Scientist: The target is Peptidase S51 from Candidatus Uhrbacteria: MSITLILTSAGMRMKNEILALLPKPAHQMKVAHIITAAKGEPDPSFAVRDVTFMRDLGFTVEDIDLEGKSIEELRPLFVDKDIVYVQGGNTFYLMKYICESGFDQLVQELIQQGKIYVGVSAGTIVAGTDIGTAEPADPNNVGLTDYTGMGLVDLVINPHHDRFGEEEAVQIYEHKTGKQVTRLTDNQMIVVVDGNIRIINHL

The starting minibinder is: GIEELAAEVLDLATEVFALIQEASKTKSGADGARLTDFQHQAVRVAKYVDYMDEASMRKGYALLQELKALTEEIAS

Folding the sequences together gives this model.
């Protein structure tokens, strides 16, 4: 089975490019929408807006929260899903519950079965090898000390690169850690097919 | 119009982020913690404002102006 990751900054802003990569039209695709990161935000209403948008495109969407679930409870929720859509929000909140639930193991099984991983903001960051680029943006209120990402791709990613002028903060992170950071704007997505990495531009 | 307002929100967010980063170089303790919180709030505005909704953008802009003023007060 082919392994496909679609790693976005701003999600369905890239709808045309995402739809072009899908094996079936939206109305034949079922989405597991992972809302956990949005719960880490004081106002998670963007996640509801995004669900409405995806349904308007024709997708069937089920919200799934990793918090408080075991891998055994999660696994049956994904059986009939085509897309694992990991929503943005607080990266440290998301990563905590990825680890606690065993979703890091489960998602590897799902993509090996040919399900498509779509990351948005925090959901893109956690797919890489290190989540530390989130530090200037996201409060670590859950006390996470291990910043290792899920490692689905061998990249360290900083999304929203053109939104708030964070290039200096990214350079400080690179200097401090010795790691190279892939900058991703809201008009870009990273596509990974069987380890082959490409950047696709909107416009 | 809406595109001009979106650009104004993003420009102010960039300005506020830079001010907070500069102030953080010399502040620690309670002031440092406040600056970190301000930084996180400013980024939230830039990330999550609905750039198709004037009311959302105006609310975000007002929050950024408040964060700017609070940052300048700490830095003075």

Colleague: Every structure and effect on binding here is computed, not measured.

Scientist: The first candidate is H40W. In binder helix 2, H40 hydrogen-bonds to the backbone of target E135 and rests against A137, D138 and P139. What happens?

Colleague: Predicted binding is about the same, so the starting design stays. Tryptophan loses that hydrogen bond but covers target P136 through P139, and the broader contact may compensate.

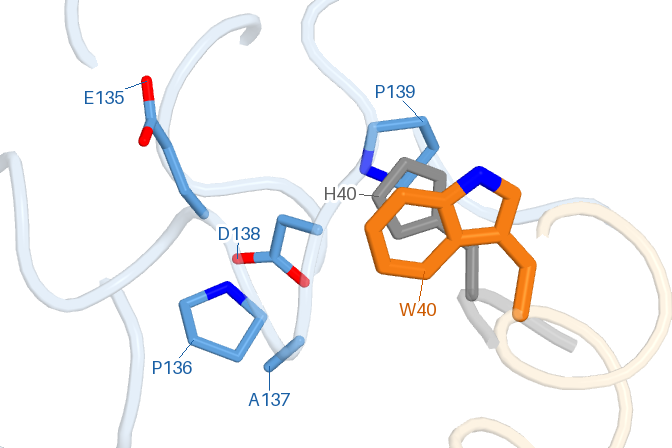
H40W beside target E135 through P139, with the old side chain gray, the new one orange and target residues blue. Dashes in these pictures mark polar contacts in a single prediction; the text counts only contacts that most of the models share.

Scientist: What about H40V together with Q39E? The neighboring binder residue, Q39, hydrogen-bonds to the backbone of target P136.

Colleague: That gives a large predicted loss, with no reliable bound arrangement. Valine cannot replace histidine's side-chain hydrogen bonding, and glutamate brings negative charge toward an acidic stretch of the target. Either could contribute.

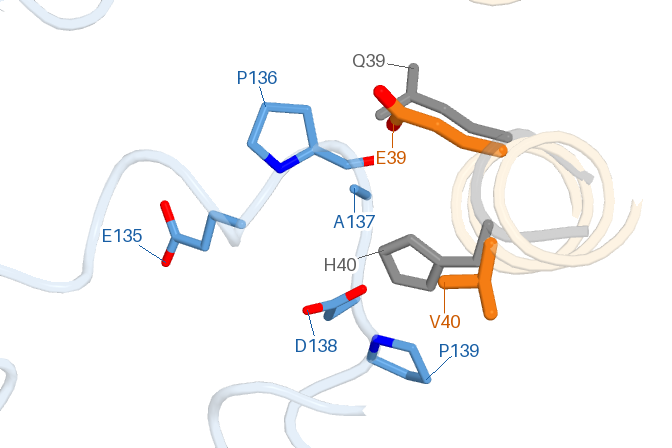
H40V and Q39E overlaid on the earlier design's pose, near target E135 through P139.

Scientist: In binder helix 1, T14 touches target F164. How does T14V fare?

Colleague: It is computed to be roughly neutral and is not kept. The similarly sized valine still touches F164, suggesting that threonine's hydroxyl adds little in this design.

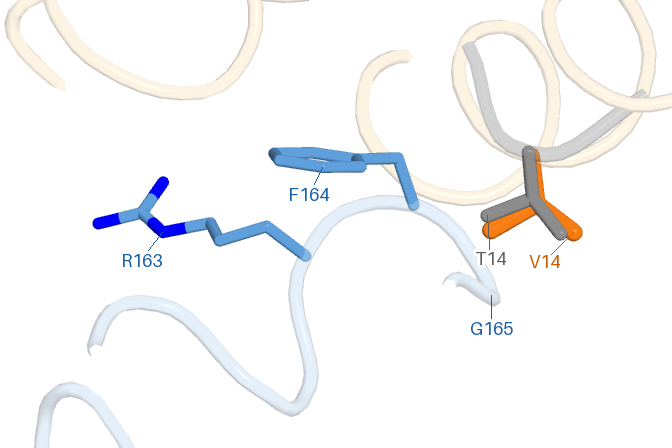
T14V beside target R163, F164 and G165.

Scientist: Next, H40I comes with Y48F. In binder helix 2, Y48 lies against target E41 and F46 and hydrogen-bonds to the backbone of G89.

Colleague: The pair is predicted to impair binding greatly, and the binder's placement becomes uncertain. Both mutations remove hydrogen-bonding groups, a plausible cause, though their effects cannot be separated.

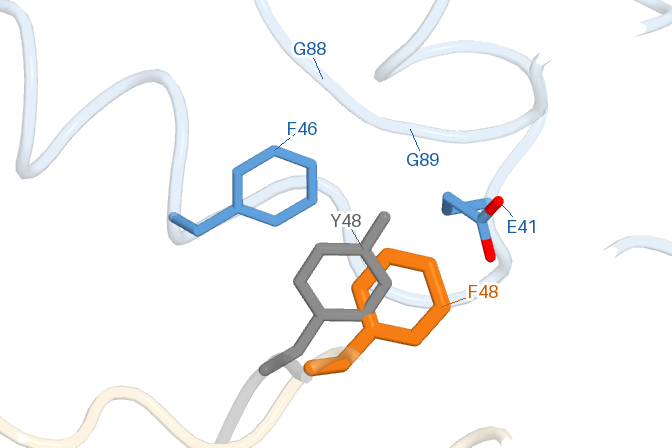
Y48F with target E41, F46, G88 and G89.

Scientist: Suppose H40Q is paired with R44Q, replacing the helix 2 arginine that forms a salt bridge with target E41?

Colleague: This is a poorer predicted binder. Q40 keeps only the contact with target P139, while Q44 just grazes E41, P42 and A137. Glutamine is polar, but apparently cannot make up for the lost ring and positive charge together.

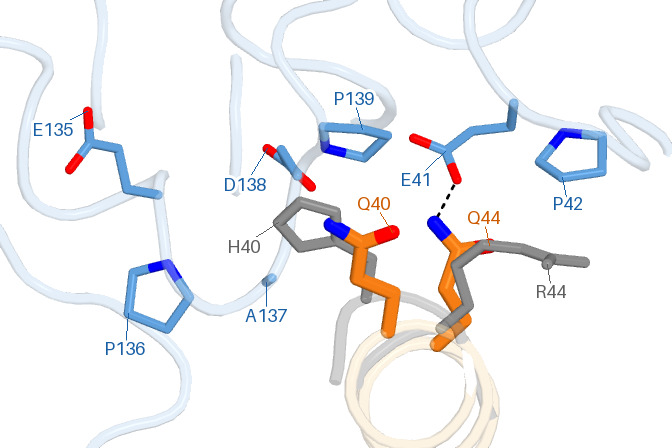
H40Q and R44Q with target E41, P42 and E135 through P139.

Scientist: What of V43D with D50R? In helix 2, binder V43 nestles against target A137 and F164, and binder D50 forms a salt bridge with target R49.

Colleague: They are computed to be strongly unfavorable, and no dependable complex emerges. Burying aspartate against nonpolar groups is probably costly, and the new arginine may repel target R49.

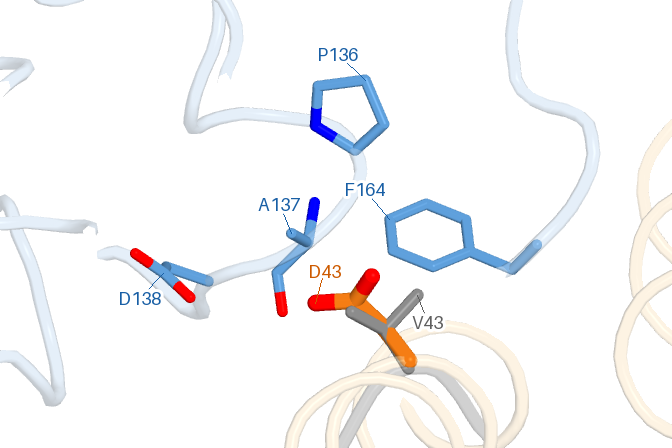
V43D overlaid on the earlier design's pose, with target P136, A137, D138 and F164.

Scientist: Another candidate combines T14E, at the contact with target F164, and T71V, in binder helix 3, where threonine has no consistent target contact.

Colleague: Predicted binding is essentially unchanged, so neither is kept. E14 only brushes target R163, and V71 still has no stable partner. Both positions seem peripheral to the interface.

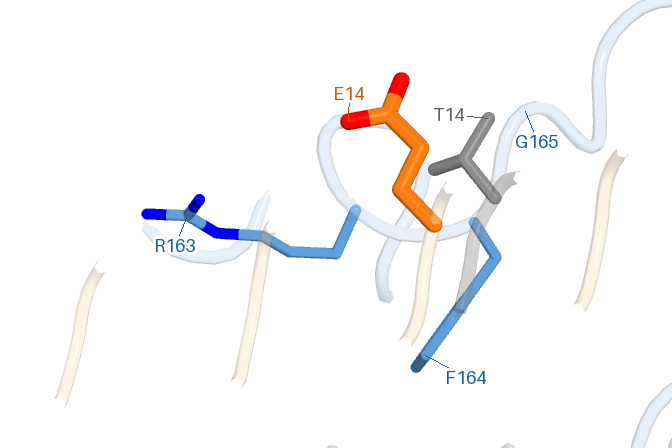
T14E near target R163, F164 and G165.

Scientist: And Q39E alone, changing the glutamine that bonds to the backbone of target P136?

Colleague: By itself it brings a large predicted loss and leaves the binding geometry unresolved. Proline's backbone offers a carbonyl acceptor, to which glutamine's amide can donate a hydrogen bond and charged glutamate cannot. Nearby target acids may add repulsion. This mutation could be enough to explain the earlier result with H40V.

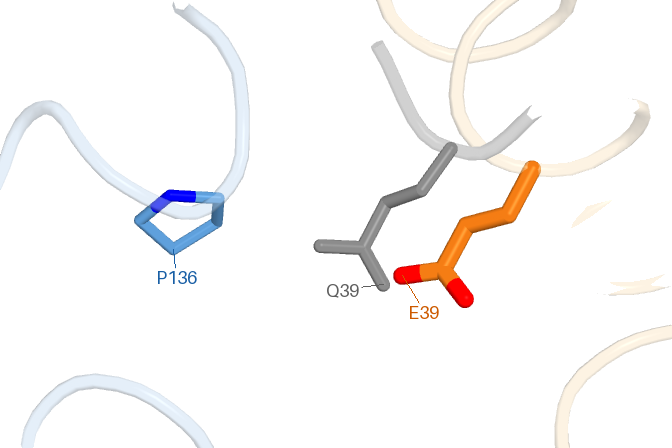
Q39E beside target P136.

Scientist: How about A46E with Y51K, both in helix 2? Binder A46 touches target F164 and hydrogen-bonds through its backbone to R163, which binder Y51 scarcely reaches.

Colleague: This is a far poorer predicted binder, without a trustworthy placement. Glutamate may be too large and charged for alanine's spot beside F164, though losing the tyrosine ring could also matter.

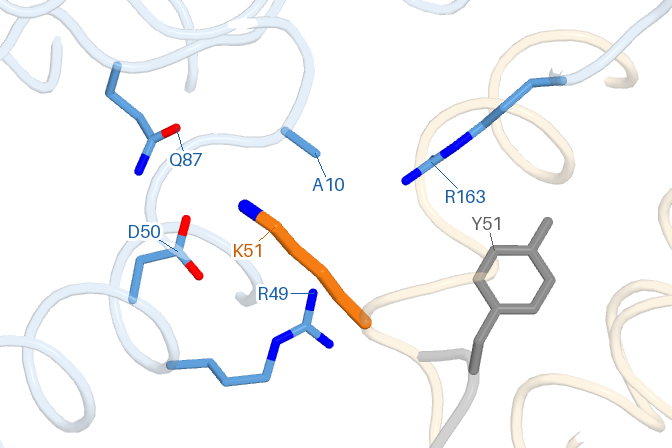
Y51K overlaid on the earlier design's pose, with target A10, R49, D50, Q87 and R163.

Scientist: In helix 2, binder K47 forms a salt bridge with target D138, touches H160 and hydrogen-bonds through its backbone to R163. What does K47M do?

Colleague: It is predicted to improve binding, making this the best design so far. Methionine keeps the H160 contact without the salt bridge. Elsewhere, binder T14 gains a hydrogen bond to the backbone of target R163, and the backbone of binder Y48 bonds to target R49. Perhaps stripping water from lysine costs more here than its salt bridge repays, so a long, uncharged chain suits the site.

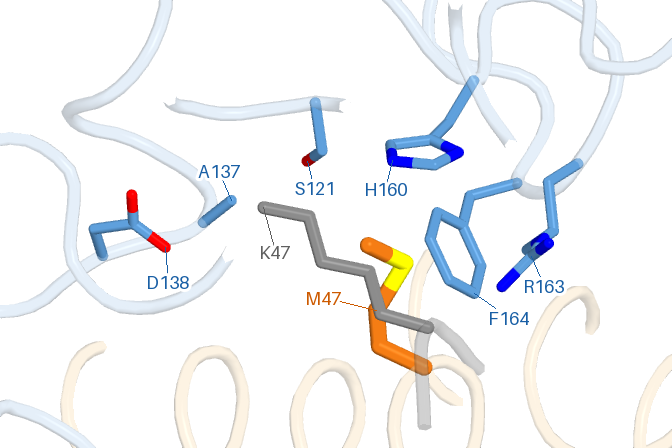
K47M among target S121, A137, D138, H160, R163 and F164.

Scientist: Starting from that design, what if M47T replaces the methionine lying against target H160?

Colleague: The result is a predicted loss, so methionine stays. Threonine hydrogen-bonds to target R163 but gives up H160, and binder D50 loses its salt bridge with target R49. The short, branched side chain probably cannot fill the same space.

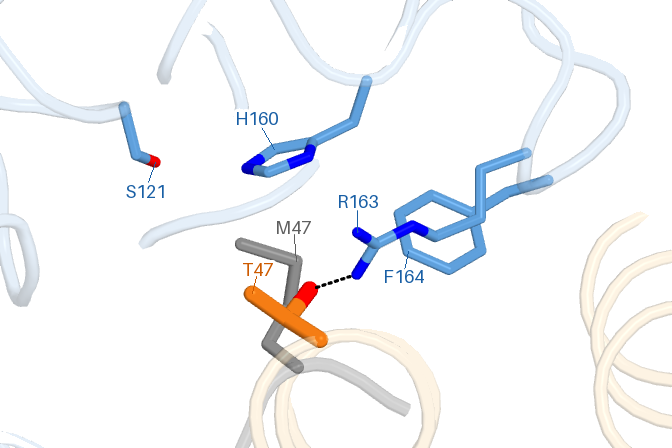
M47T with target S121, H160, R163 and F164.

Scientist: Next come T14S and Q39N together. Binder T14 now bonds to the backbone of target R163, and Q39 to that of target P136.

Colleague: They give a predicted gain and join M47 in the best design so far. N39 preserves the P136 bond, consistent with an amide donor suiting that spot, while S14 has no lasting target contact. Binder Q21 gains a hydrogen bond to target E168, and binder R44 meets target P42. Binder Y48 bonds to target E41 in place of G89 and R49, and binder F17 loses contact with target E166. The smaller side chains may let the helices settle differently, but neither mutation can be credited alone.

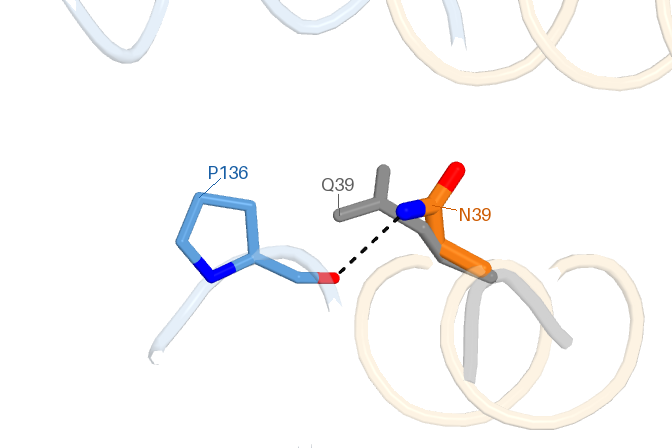
Q39N beside target P136.

Scientist: Binder R44 now forms salt bridges with target E41 and D138, touches P42 and bonds to the backbone of A137. What follows from R44V?

Colleague: Binding is predicted to be severely impaired, with no convincing docked arrangement. Valine has neither the reach nor the charge to link those acids, which likely explains the loss.

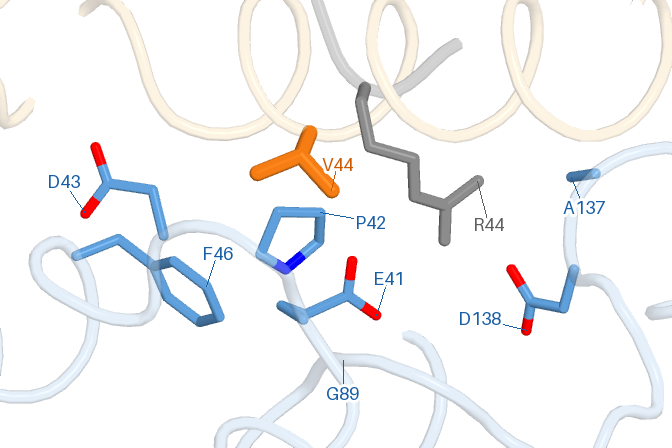
R44V with target E41, P42, A137, D138 and nearby residues.

Scientist: What about N39R with M47K? Binder N39 bonds to the backbone of target P136, and M47 now sits against target H160 and F164.

Colleague: The combination is computed to be highly unfavorable. R39 keeps the backbone bond, and K47 keeps both contacts while regaining the D138 salt bridge. However, binder Y51 loses its packing against target F46 and R49 and its hydrogen bond to target D50. The charged replacements may shift the helix, so an added salt bridge need not mean a better interface.

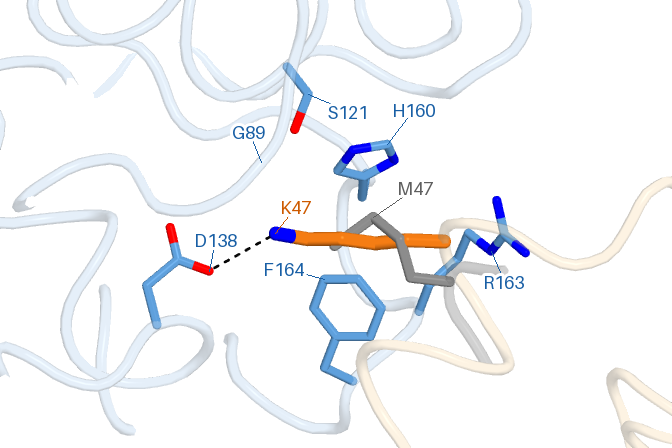
M47K among target G89, S121, D138, H160, R163 and F164.

Scientist: In helix 1, binder F17 leans on target F164. How does F17M compare?

Colleague: It makes a poorer predicted binder. Methionine still touches F164, and binder D50 even gains a salt bridge with target R163, so the contacts alone do not explain it. A rigid aromatic ring may fit F164 better than a flexible chain.

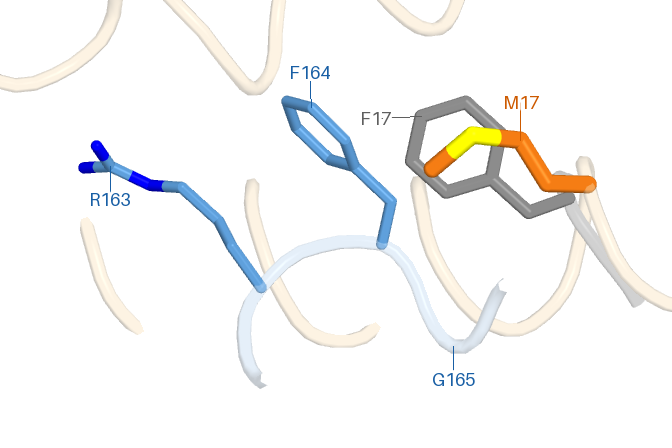
F17M beside target R163, F164 and G165.

Scientist: Consider V43A with Y51W. Binder V43 contacts target A137 and F164, while binder Y51 lies against target F46, R49 and D50, hydrogen-bonding to D50 and, through its own backbone, to R49.

Colleague: These are predicted to impair binding. Both positions keep their packing partners, but W51 lacks the hydrogen bond to target D50. That loss, or alanine filling less space, may outweigh gains elsewhere, including a salt bridge from binder K25 to target E168.

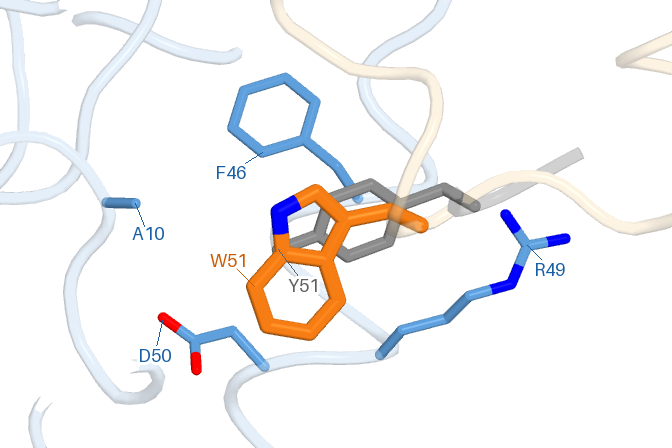
Y51W with target A10, F46, R49 and D50.

Scientist: And V43M with M47K? Both existing binder residues touch target F164, with V43 also against A137 and M47 against H160.

Colleague: The predicted loss is large, and the binder cannot be placed with confidence. Methionine may crowd valine's niche while lysine returns charge to a site that seems to prefer none, but their shares are unknown.

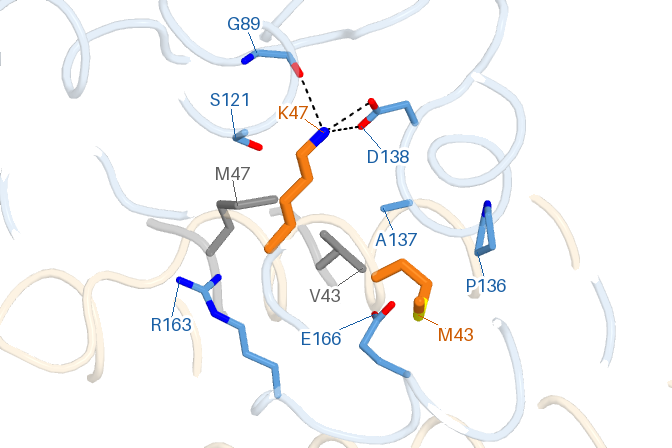
M47K and V43M with target A137, D138, R163 and nearby residues.

Scientist: What happens with F17S and Y48I? Binder F17 meets target F164, and binder Y48 rests on target F46 and E41, hydrogen-bonding to the latter.

Colleague: This is a much poorer predicted binder, with no well-defined complex. Removing both rings probably strips away packing at separate parts of the interface, along with tyrosine's hydrogen bond.

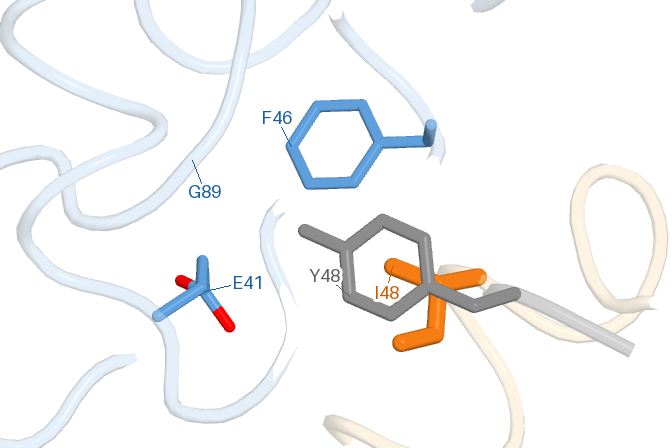
Y48I beside target E41, F46 and G89.

Scientist: Which design comes out best overall?

Colleague: The one carrying T14S, Q39N and K47M is a far better predicted binder than the start, with a confidently modelled interface. Its sequence is: GIEELAAEVLDLASEVFALIQEASKTKSGADGARLTDFNHQAVRVAMYVDYMDEASMRKGYALLQELKALTEEIAS

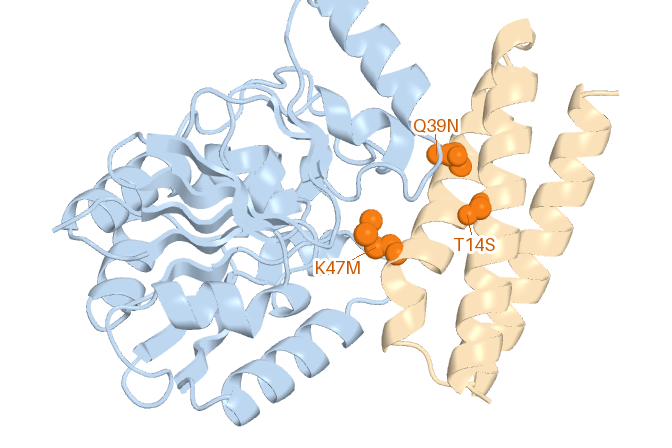
The whole final complex, with the target pale blue, the binder pale orange and the side chains changed by T14S, Q39N and K47M as orange spheres.

Scientist: So what does this target want from a binder?

Colleague: The predictions favor an interface carried by helix 2, with support from F17 and Q21 in helix 1. Around target F164, they favor nonpolar binder side chains: aromatic F17, compact V43, small A46 and long M47, which also reaches target H160. The polar contacts call for a neutral amide at binder position 39 for the backbone of target P136, and arginine at 44 for target E41 and D138. A ring, histidine or tryptophan, suits position 40, while tyrosines at 48 and 51 meet target F46 and hydrogen-bond to nearby acids. The preferences at 43, 46, 48 and 51 are less certain because they rest on paired mutations.

Binder position 14 tolerates variety. The predictions argue against glutamate at 39, losing the arginine at 44, lysine or threonine at 47, and giving up the ring at 17, and more tentatively against acids at 43 or 46.